Scientist: The target is a Staphylococcus acetyltransferase: MTIRCAKDNELKLINKVIPKLFKEAMMVNFDLSDASLRDMSNQLLLQGAKYYVLIEENICKGFVLIDKKTDYLEQQDYGFIYELYVFEGYRRQGFAKKLIYFVNDFFKSQHIGEVRLNVNVQNKARLLYEKVGFQERNITMSMKVVE

The starting nanobody, numbered sequentially along its chain, is: QVQLQESGGGLVAAGGSLRLSCAASGNINPLMVMGWYRQAPGKERELVASITYGGIADYADSVKGRFTISRDNAKNTVYLAMASLKPEDTAVYYCAAVDLAGVLQIGGGRPPEFYWGQGTQVTVSS

Folding the sequences together gives this model.
């Protein structure tokens, strides 16, 4: 099992499947073209984010898109996970945890002491994130204003 | 948090033109897609046009060739140039930004987070 920076062939694979993955994950019919969905991830690459792929038995089983960000209020750098995905058929086999541990070690080697991500409060993966050491930082709350 | 403010709506004769503007402020990021939705009386809100940070535009079939969306990233402003307007284009037009950060996460992503403007009325008279 290897986790490494994506090569051109894995980048092409990810780019090809990104629209399908977004449409499945959004759980709503969203009127964005494949080109628009690809451009969103491409903009992050242009700004310095990088894909890392999990390879086992010569198969890409998952990937993560990460970058370093700066918190100007706390005056520190932190790692950020923009995308974290395990392909259908390979889930519930510990690959997500392995990708997260890789990201932790990756930023630790750069002397960055914190990794952040955004997740919906209803996402069941919160249990995984909490188990591997993530803690809540910000919560957006809403109240309907109706009678 | 993202705040959106529309301008440029009004009354116009069929065949005329209007240009809508939407200024965005707050935490704008490259994963945000900006665009315009519209809602006519008695109908559901529908996408009119959208544009990515990189300038990739999508249009509803009903407006293709007549409407043009553009984006000035330095000003965080999106524009909708509307030409050859028809009475069926009459609606409240809403600026929208959608944040897709975290959508591709383990265990199912989070739903997209939408930010909406207050809307601007466009009325096309016969």
């Amino acid at each position: 099992m290897t986790i490494r920076c994506a090569k051109d062939n894995e980048l092409k694979l990810i780019n090809k499947v990104i629209p399908k993955l977004f449409k499945e994950a959004m759980m709503v019919n969203f009127d964005l073209s494949d080109a628009s969905l690809r451009d969103m991830s491409n903009q992050l690459l242009l700004q310095g984010a990088k894909y890392y792929v999990l390879i086992e038995e010569n198969i890409c089983k998952g990937f993560v898109l990460i970058d370093k960000k700066t918190d100007y209020l706390e005056q520190q750098d932190y790692g950020f996970i923009y995308e974290l995905y395990v392909f259908e058929g390979y889930r519930r086999q510990g690959f997500a945890k392995k990708l997260i541990y890789f990201v932790n070690d990756f930023f630790k080697s750069q002397h960055i002491g914190e990794v952040r991500l955004n997740v919906n409060v209803q996402n069941k993966a919160r249990l995984l994130y909490e188990k591997v050491g993530f803690q809540e930082r910000n919560i957006t709350m809403s109240m309907k204003v109706v009678e | 948090q993202v705040q959106l403010q529309e301008s440029g709506g009004g009354l116009v004769a069929a065949g005329g033109s209007l240009r809508l503007s939407c200024a965005a402020s707050g935490n704008i990021n490259p994963l945000m897609v900006m665009g315009w939705y519209r809602q006519a009386p008695g109908k559901e809100r529908e996408l009119v046009a959208s544009i990515t940070y990189g300038g990739i535009a999508d249009y509803a079939d009903s407006v293709k060739g007549r409407f043009t969306i553009s984006r000035d990233n330095a000003k965080n402003t999106v524009y909708l140039a509307m030409a050859s307007l028809k009475p069926e284009d009459t609606a409240v037009y809403y600026c929208a930004a959608v944040d897709l950060a975290g959508v591709l996460q383990i265990g199912g992503g989070r739903p997209p987070e939408f930010y909406w403007g207050q809307g601007t009325q466009v009325t096309v008279s016969s």

All structures and binding changes here are computed predictions rather than measurements.

What happens with threonine 52 to alanine, glycine 54 to tyrosine and aspartate 58 to isoleucine in the binder's CDR2?

Colleague: The mutant is predicted to bind far worse, so the starting design remains the current lead. Originally, Thr52 and the Gly54 backbone hydrogen-bond to the target's Asp39, and Asp58 to its Ser33 and Ser36. The mutant has no reliable pose, but losing those polar side chains plausibly hurts.

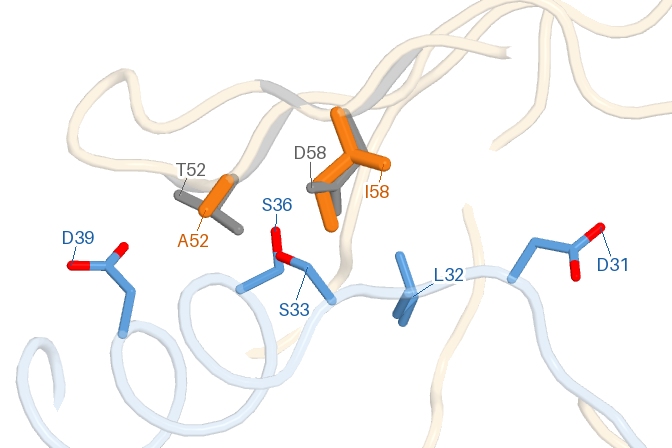
Aspartate 58 to isoleucine and threonine 52 to alanine, overlaid on the earlier pose near target Ser33, Ser36 and Asp39, with old side chains gray, new ones orange and target residues blue. Throughout, dashed lines are the polar contacts of just the one model drawn; the discussion ignores those that don't recur across predictions.

Scientist: What about isoleucine 106 to lysine, glycine 107 to phenylalanine and glycine 108 to glutamine in CDR3?

Colleague: Predicted binding is greatly reduced, with no dependable placement. The binder's Ile106 normally nestles among the target's Leu84, Tyr85, Val86, Ala96 and Ala125. A charge probably suits that mostly hydrophobic pocket poorly, though replacing the glycines could also strain the loop.

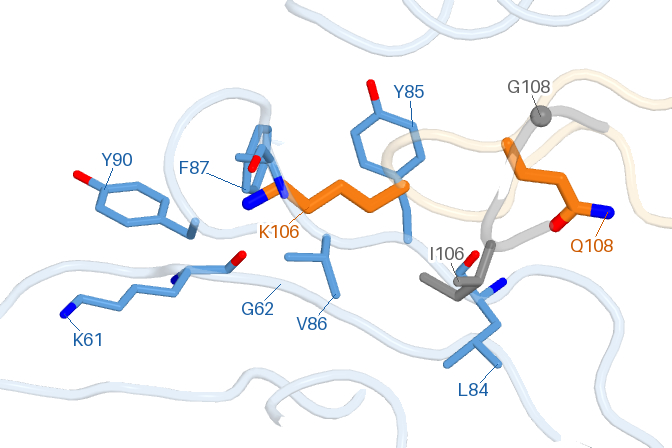
Isoleucine 106 to lysine and glycine 108 to glutamine, overlaid on the earlier pose near target Leu84, Tyr85 and Val86.

Scientist: And aspartate 58 to glutamate, glycine 102 to leucine and glycine 107 to arginine?

Colleague: That scores far below the current lead, and its pose is uncertain. Glutamate keeps the charge but may overreach the target's serines. Both CDR3 glycines only graze the target, so they may matter for loop shape. These effects can't be separated.

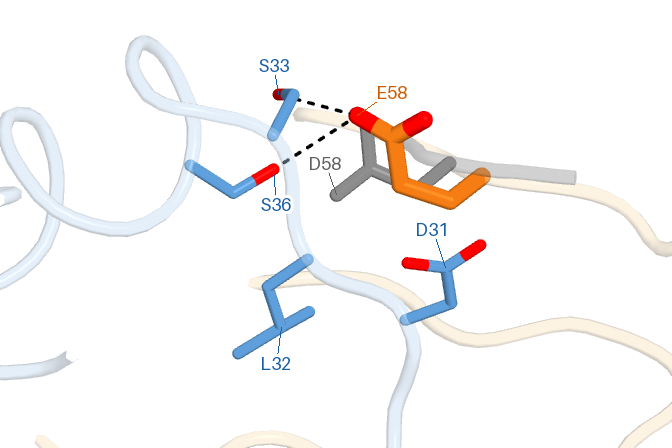
Aspartate 58 to glutamate, beside target Ser33 and Ser36.

Scientist: How does aspartate 58 to asparagine fare alone?

Colleague: It is predicted to weaken binding sharply, leaving no trustworthy pose. Asparagine is similar in size but swaps a charged oxygen for a hydrogen-bond donor. I infer that the target's Ser33 backbone and the Ser33 and Ser36 hydroxyls prefer a carboxylate.

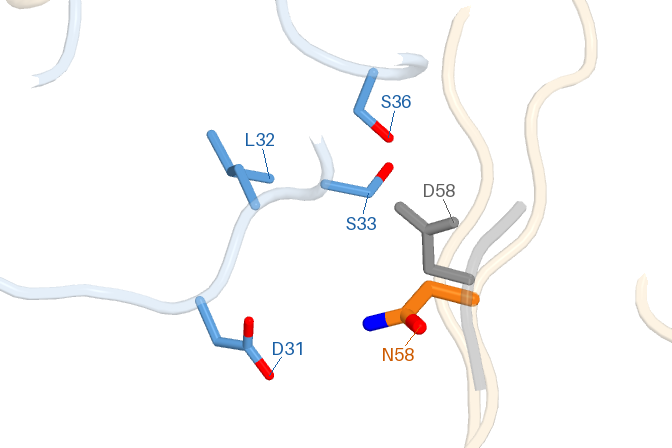
Aspartate 58 to asparagine, with target Asp31, Leu32, Ser33 and Ser36.

Scientist: What does threonine 52 to arginine do?

Colleague: It is computed to be highly unfavorable. The binder's Thr52 lies against the target's helix at Ser36 and Asp39, hydrogen-bonding to the latter. Arginine could in principle form a salt bridge, but no convincing pose emerges, perhaps because it is too long.

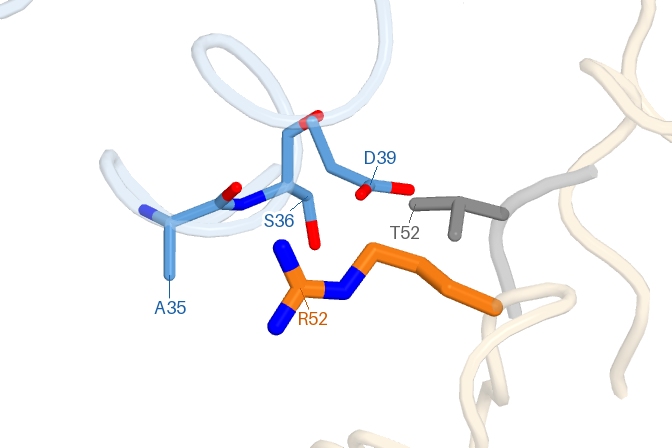
Threonine 52 to arginine, near target Ala35, Ser36 and Asp39.

Scientist: Over in CDR1, what about leucine 31 to phenylalanine?

Colleague: The mutant is predicted to bind worse. The ring keeps leucine's contact with the target's Leu44 and adds Gln43. Elsewhere, the binder's Leu104 gains target Leu44 but loses Leu21 and Glu83, and Asp58 stops packing against Ser33. The added bulk may shift how the other loops sit.

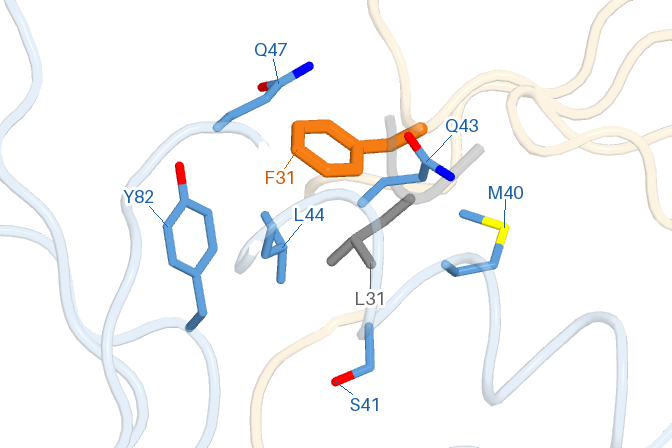
Leucine 31 to phenylalanine, near target Gln43, Leu44 and Gln47.

Scientist: Suppose we combine glycine 54 to alanine, glycine 107 to alanine and proline 111 to threonine?

Colleague: Predicted binding is much reduced, with no credible pose. In the current lead, the Gly54 backbone bonds to target Asp39, Gly107 brushes Asn123, and Pro111 rests on Asn120. Glycine and proline have distinctive backbone preferences, so loop geometry may suffer.

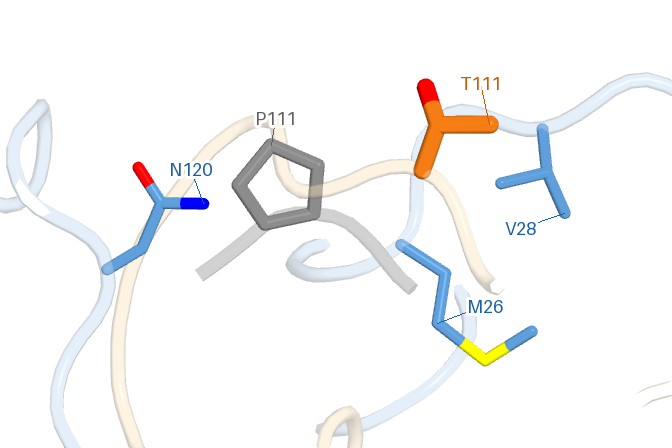
Proline 111 to threonine, near target Met26, Val28 and Asn120.

Scientist: And aspartate 58 to histidine?

Colleague: It scores far below the current lead and cannot be placed confidently. Histidine can hydrogen-bond, but it is larger and lacks the negative charge. As with asparagine, polarity alone seems insufficient for the target's Ser33 and Ser36.

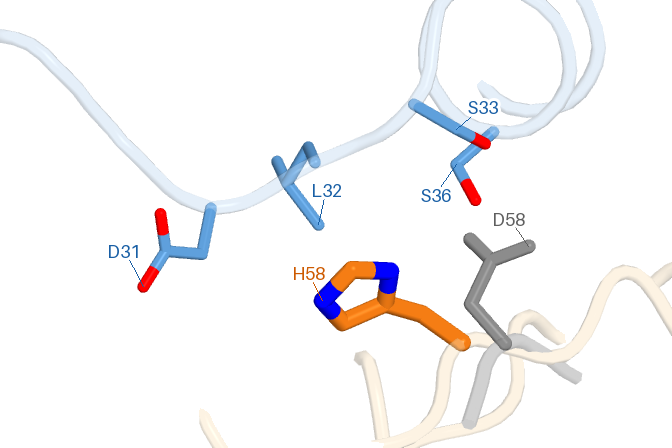
Aspartate 58 to histidine, beside target Ser33 and Ser36.

Scientist: What about tyrosine 53 to histidine, leucine 100 to isoleucine and valine 103 to methionine?

Colleague: Together they are computed to be very unfavorable. Beforehand, the binder's Tyr53 leans on target Gln43, Leu100 on Phe30 and Met40, and Val103 on Phe22, Ala25 and Met26. Reshaping these side chains may spoil the fit, but without a reliable pose the cause is unclear.

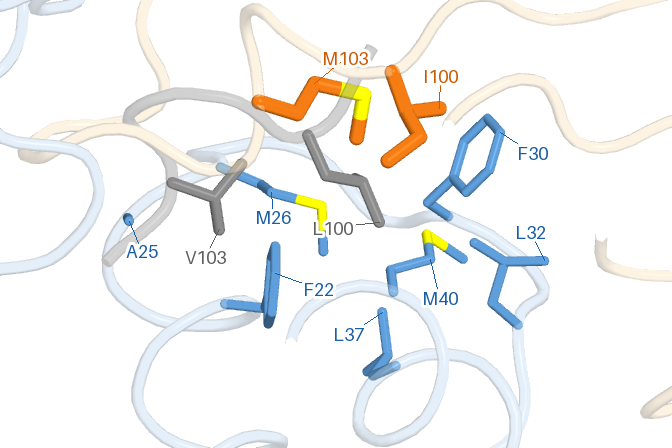
Leucine 100 to isoleucine and valine 103 to methionine, among target Phe22, Ala25, Met26, Phe30 and Met40.

Scientist: And leucine 100 to isoleucine by itself?

Colleague: Predicted binding is essentially unchanged, and the mutation isn't kept. Isoleucine retains the target's Met40 but loses Phe30, while the binder's Leu31 picks up target Tyr82 and Gln105 packs against Tyr129. Either hydrophobic shape seems acceptable, so this mutation alone doesn't explain the previous result.

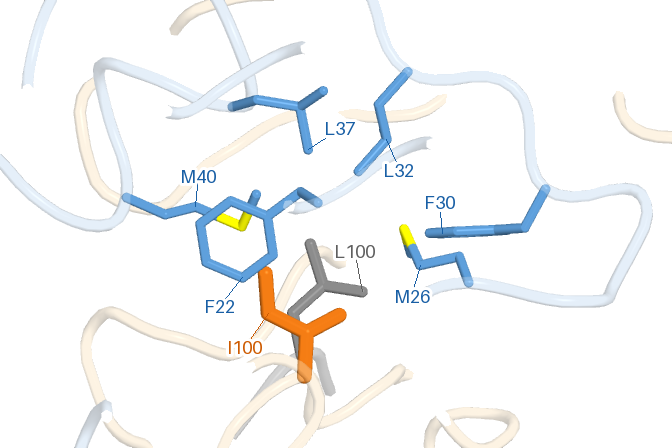
Leucine 100 to isoleucine, near target Phe30 and Met40.

Scientist: What happens with glutamine 105 to asparagine, isoleucine 106 to leucine and arginine 110 to glycine?

Colleague: This mutant is predicted to bind better and becomes the current lead. Asn105 keeps the hydrogen bond to the target's Tyr129, packs against that ring, and adds bonds to the Asn118 backbone and, through its own backbone, Asn123. Leu106 gives up target Tyr85, Val86 and Asn123 but reaches Tyr129, preserving its backbone pairing with Leu84. Gly110 loses arginine's packing on target Val119 and Asn120, while the Pro111 backbone now bonds to Asn120. The richer hydrogen bonding may help, though no mutation can be credited individually.

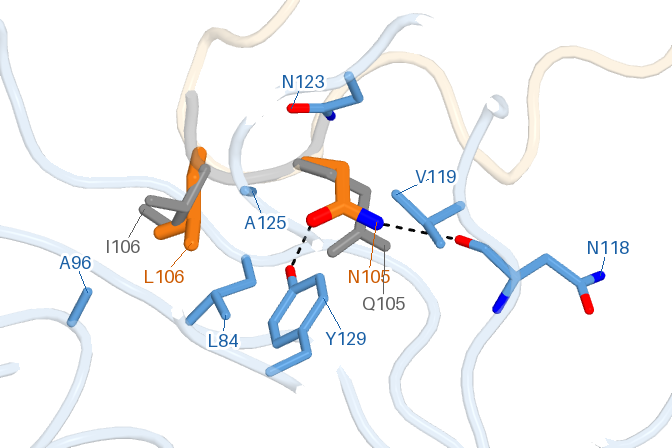
Isoleucine 106 to leucine and glutamine 105 to asparagine, among target Leu84, Asn118, Asn123 and Tyr129.

Scientist: From there, what about valine 103 to leucine?

Colleague: It is predicted to weaken binding. Leucine still touches the target's Phe22 and Ala25 but loses Met26. The binder's Leu104 also loses target Ile18 and Tyr85, and Asn105 loses its hydrogen bond to Tyr129. The longer side chain probably nudges its neighbors out of place.

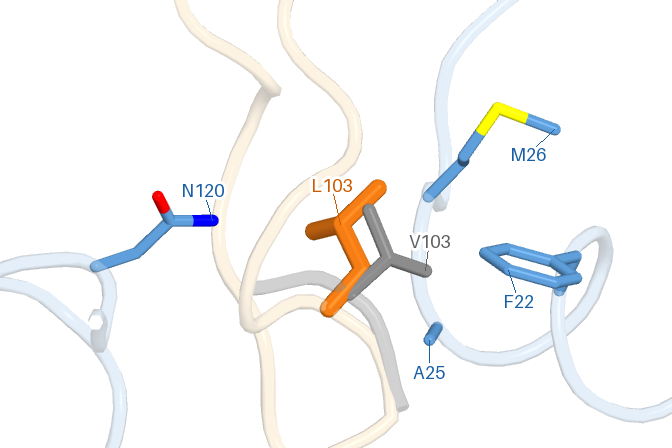
Valine 103 to leucine, near target Phe22, Ala25 and Met26.

Scientist: How about leucine 31 to isoleucine, serine 50 to aspartate and proline 111 to isoleucine?

Colleague: That scores far below the current lead. Ile31 keeps the target's Leu44 but loses Gln47, while Ile111 gains packing on Met27, Val28, Asn120 and Gln122. Those contacts don't explain the drop. Asp50 sits near the target's Asp31, so charge repulsion is one possibility.

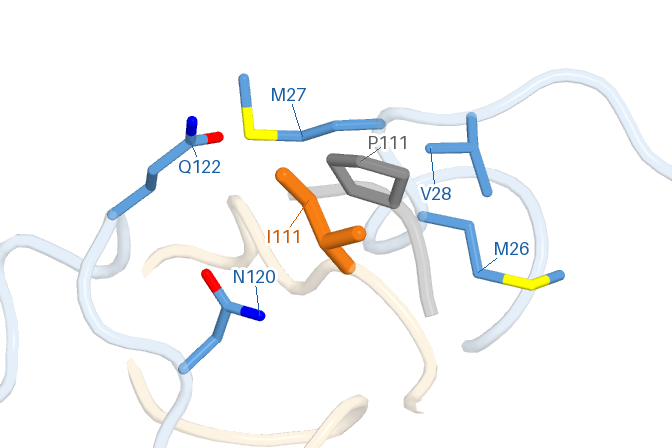
Proline 111 to isoleucine, among target Met27, Val28, Asn120 and Gln122.

Scientist: And glycine 54 to threonine, glycine 102 to histidine and leucine 104 to phenylalanine?

Colleague: Predicted binding is severely reduced, and the pose is unresolved. The binder's Leu104 ordinarily fits among target Ile18, Leu21, Phe22, Glu83 and Tyr85, pairing its backbone with Leu84. A ring may overfill that space, and side chains replacing the glycines may crowd target Asp39 and Asn118.

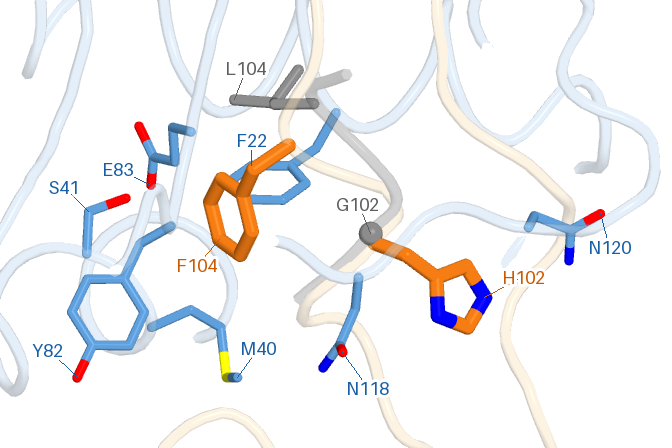
Leucine 104 to phenylalanine and glycine 102 to histidine, overlaid on the earlier pose near target Phe22, Tyr82, Glu83 and Asn118.

Scientist: What does leucine 31 to glycine do?

Colleague: It is predicted to strengthen binding, making this the current lead. Leucine's packing on the target's Leu44 and Gln47 disappears, as does Pro111's hydrogen bond to target Asn120. However, the binder's Pro30 gains target Gln43, Leu100 gains Phe22, and Ala101 gains Phe80. Removing bulk may let the loops settle closer, consistent with the phenylalanine result.

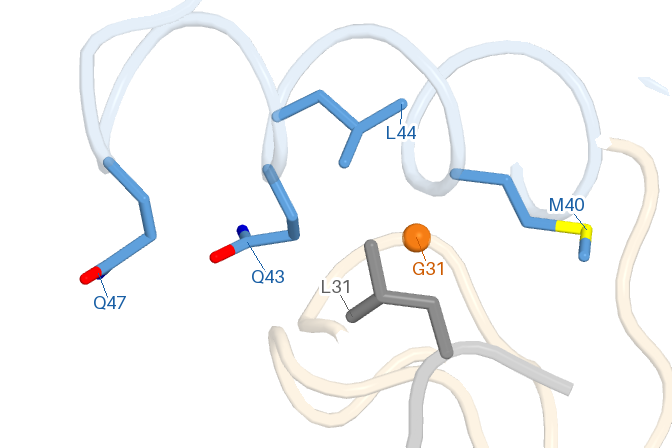
Leucine 31 to glycine, near target Met40, Gln43, Leu44 and Gln47.

Scientist: What about proline 30 to asparagine, glycine 31 to leucine and glycine 108 to leucine?

Colleague: The mutant is predicted to bind much worse, with no well-defined pose. It replaces the proline lying against target Gln43, Leu44 and Gln47, undoes the favorable glycine mutation, and adds bulk where the binder's Gly108 skims target Ala25 and Asn123. Each could contribute.

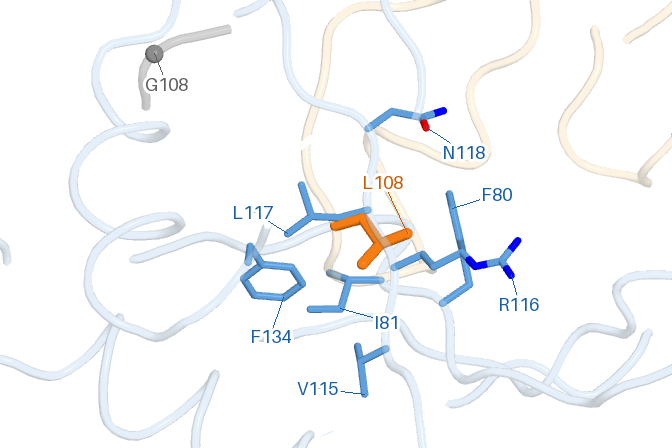
Glycine 108 to leucine, overlaid on the earlier pose near target Phe80, Leu117 and Asn118.

Scientist: And threonine 52 to tyrosine, alanine 101 to isoleucine and asparagine 105 to valine?

Colleague: That is computed to be strongly unfavorable, and its placement is unreliable. Valine cannot reproduce Asn105's side-chain hydrogen bonds to target Asn118 and Tyr129. Tyrosine may crowd the target's Asp39, and isoleucine its Phe80.

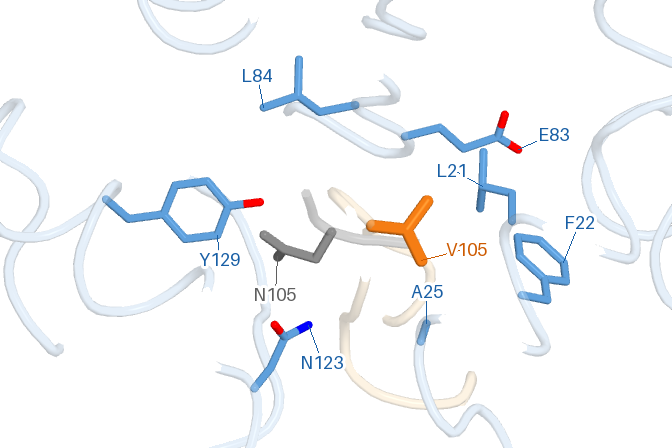
Asparagine 105 to valine, near target Leu84, Asn123 and Tyr129.

Scientist: Which design comes out best overall?

Colleague: The one carrying leucine 31 to glycine, glutamine 105 to asparagine, isoleucine 106 to leucine and arginine 110 to glycine. It is predicted to bind far better than the start, with a confidently modelled interface.

Its sequence is: QVQLQESGGGLVAAGGSLRLSCAASGNINPGMVMGWYRQAPGKERELVASITYGGIADYADSVKGRFTISRDNAKNTVYLAMASLKPEDTAVYYCAAVDLAGVLNLGGGGPPEFYWGQGTQVTVSS

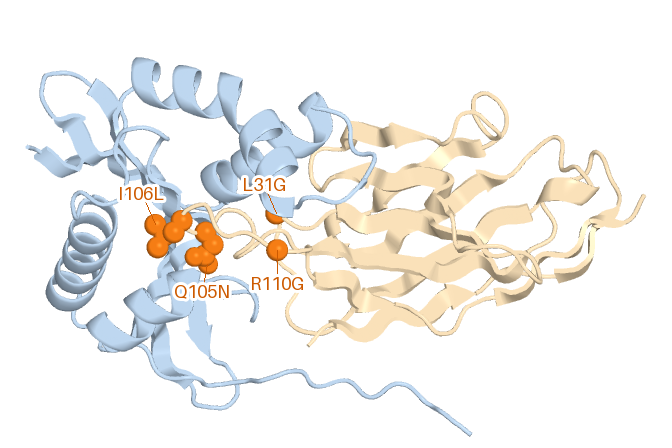
The final complex, with the target pale blue, the binder pale orange and side chains differing from the start as orange spheres.

Scientist: So what does this target want from a binder?

Colleague: The predictions favor a short polar anchor in CDR2: Asp58 for the target's Ser33 and Ser36, and Thr52 with the Gly54 backbone for its Asp39. In CDR3, they favor aliphatic side chains at 100, 103, 104 and 106, facing target Met40, Phe22, Leu21 and Ala96, with valine preferred over leucine at 103. The backbones of binder residues 104 and 106 pair with target Leu84, while Asn105 bonds to target Asn118 and Tyr129. In CDR1, glycine at 31 is favored, beside Pro30 resting on the target's helix.

The predictions argue against replacing Asp58, putting arginine at 52 or adding bulk at 31. They also discourage a charge at 106 and replacing the binder's glycines at 54, 102, 107 and 108, though that evidence comes only from combined mutations.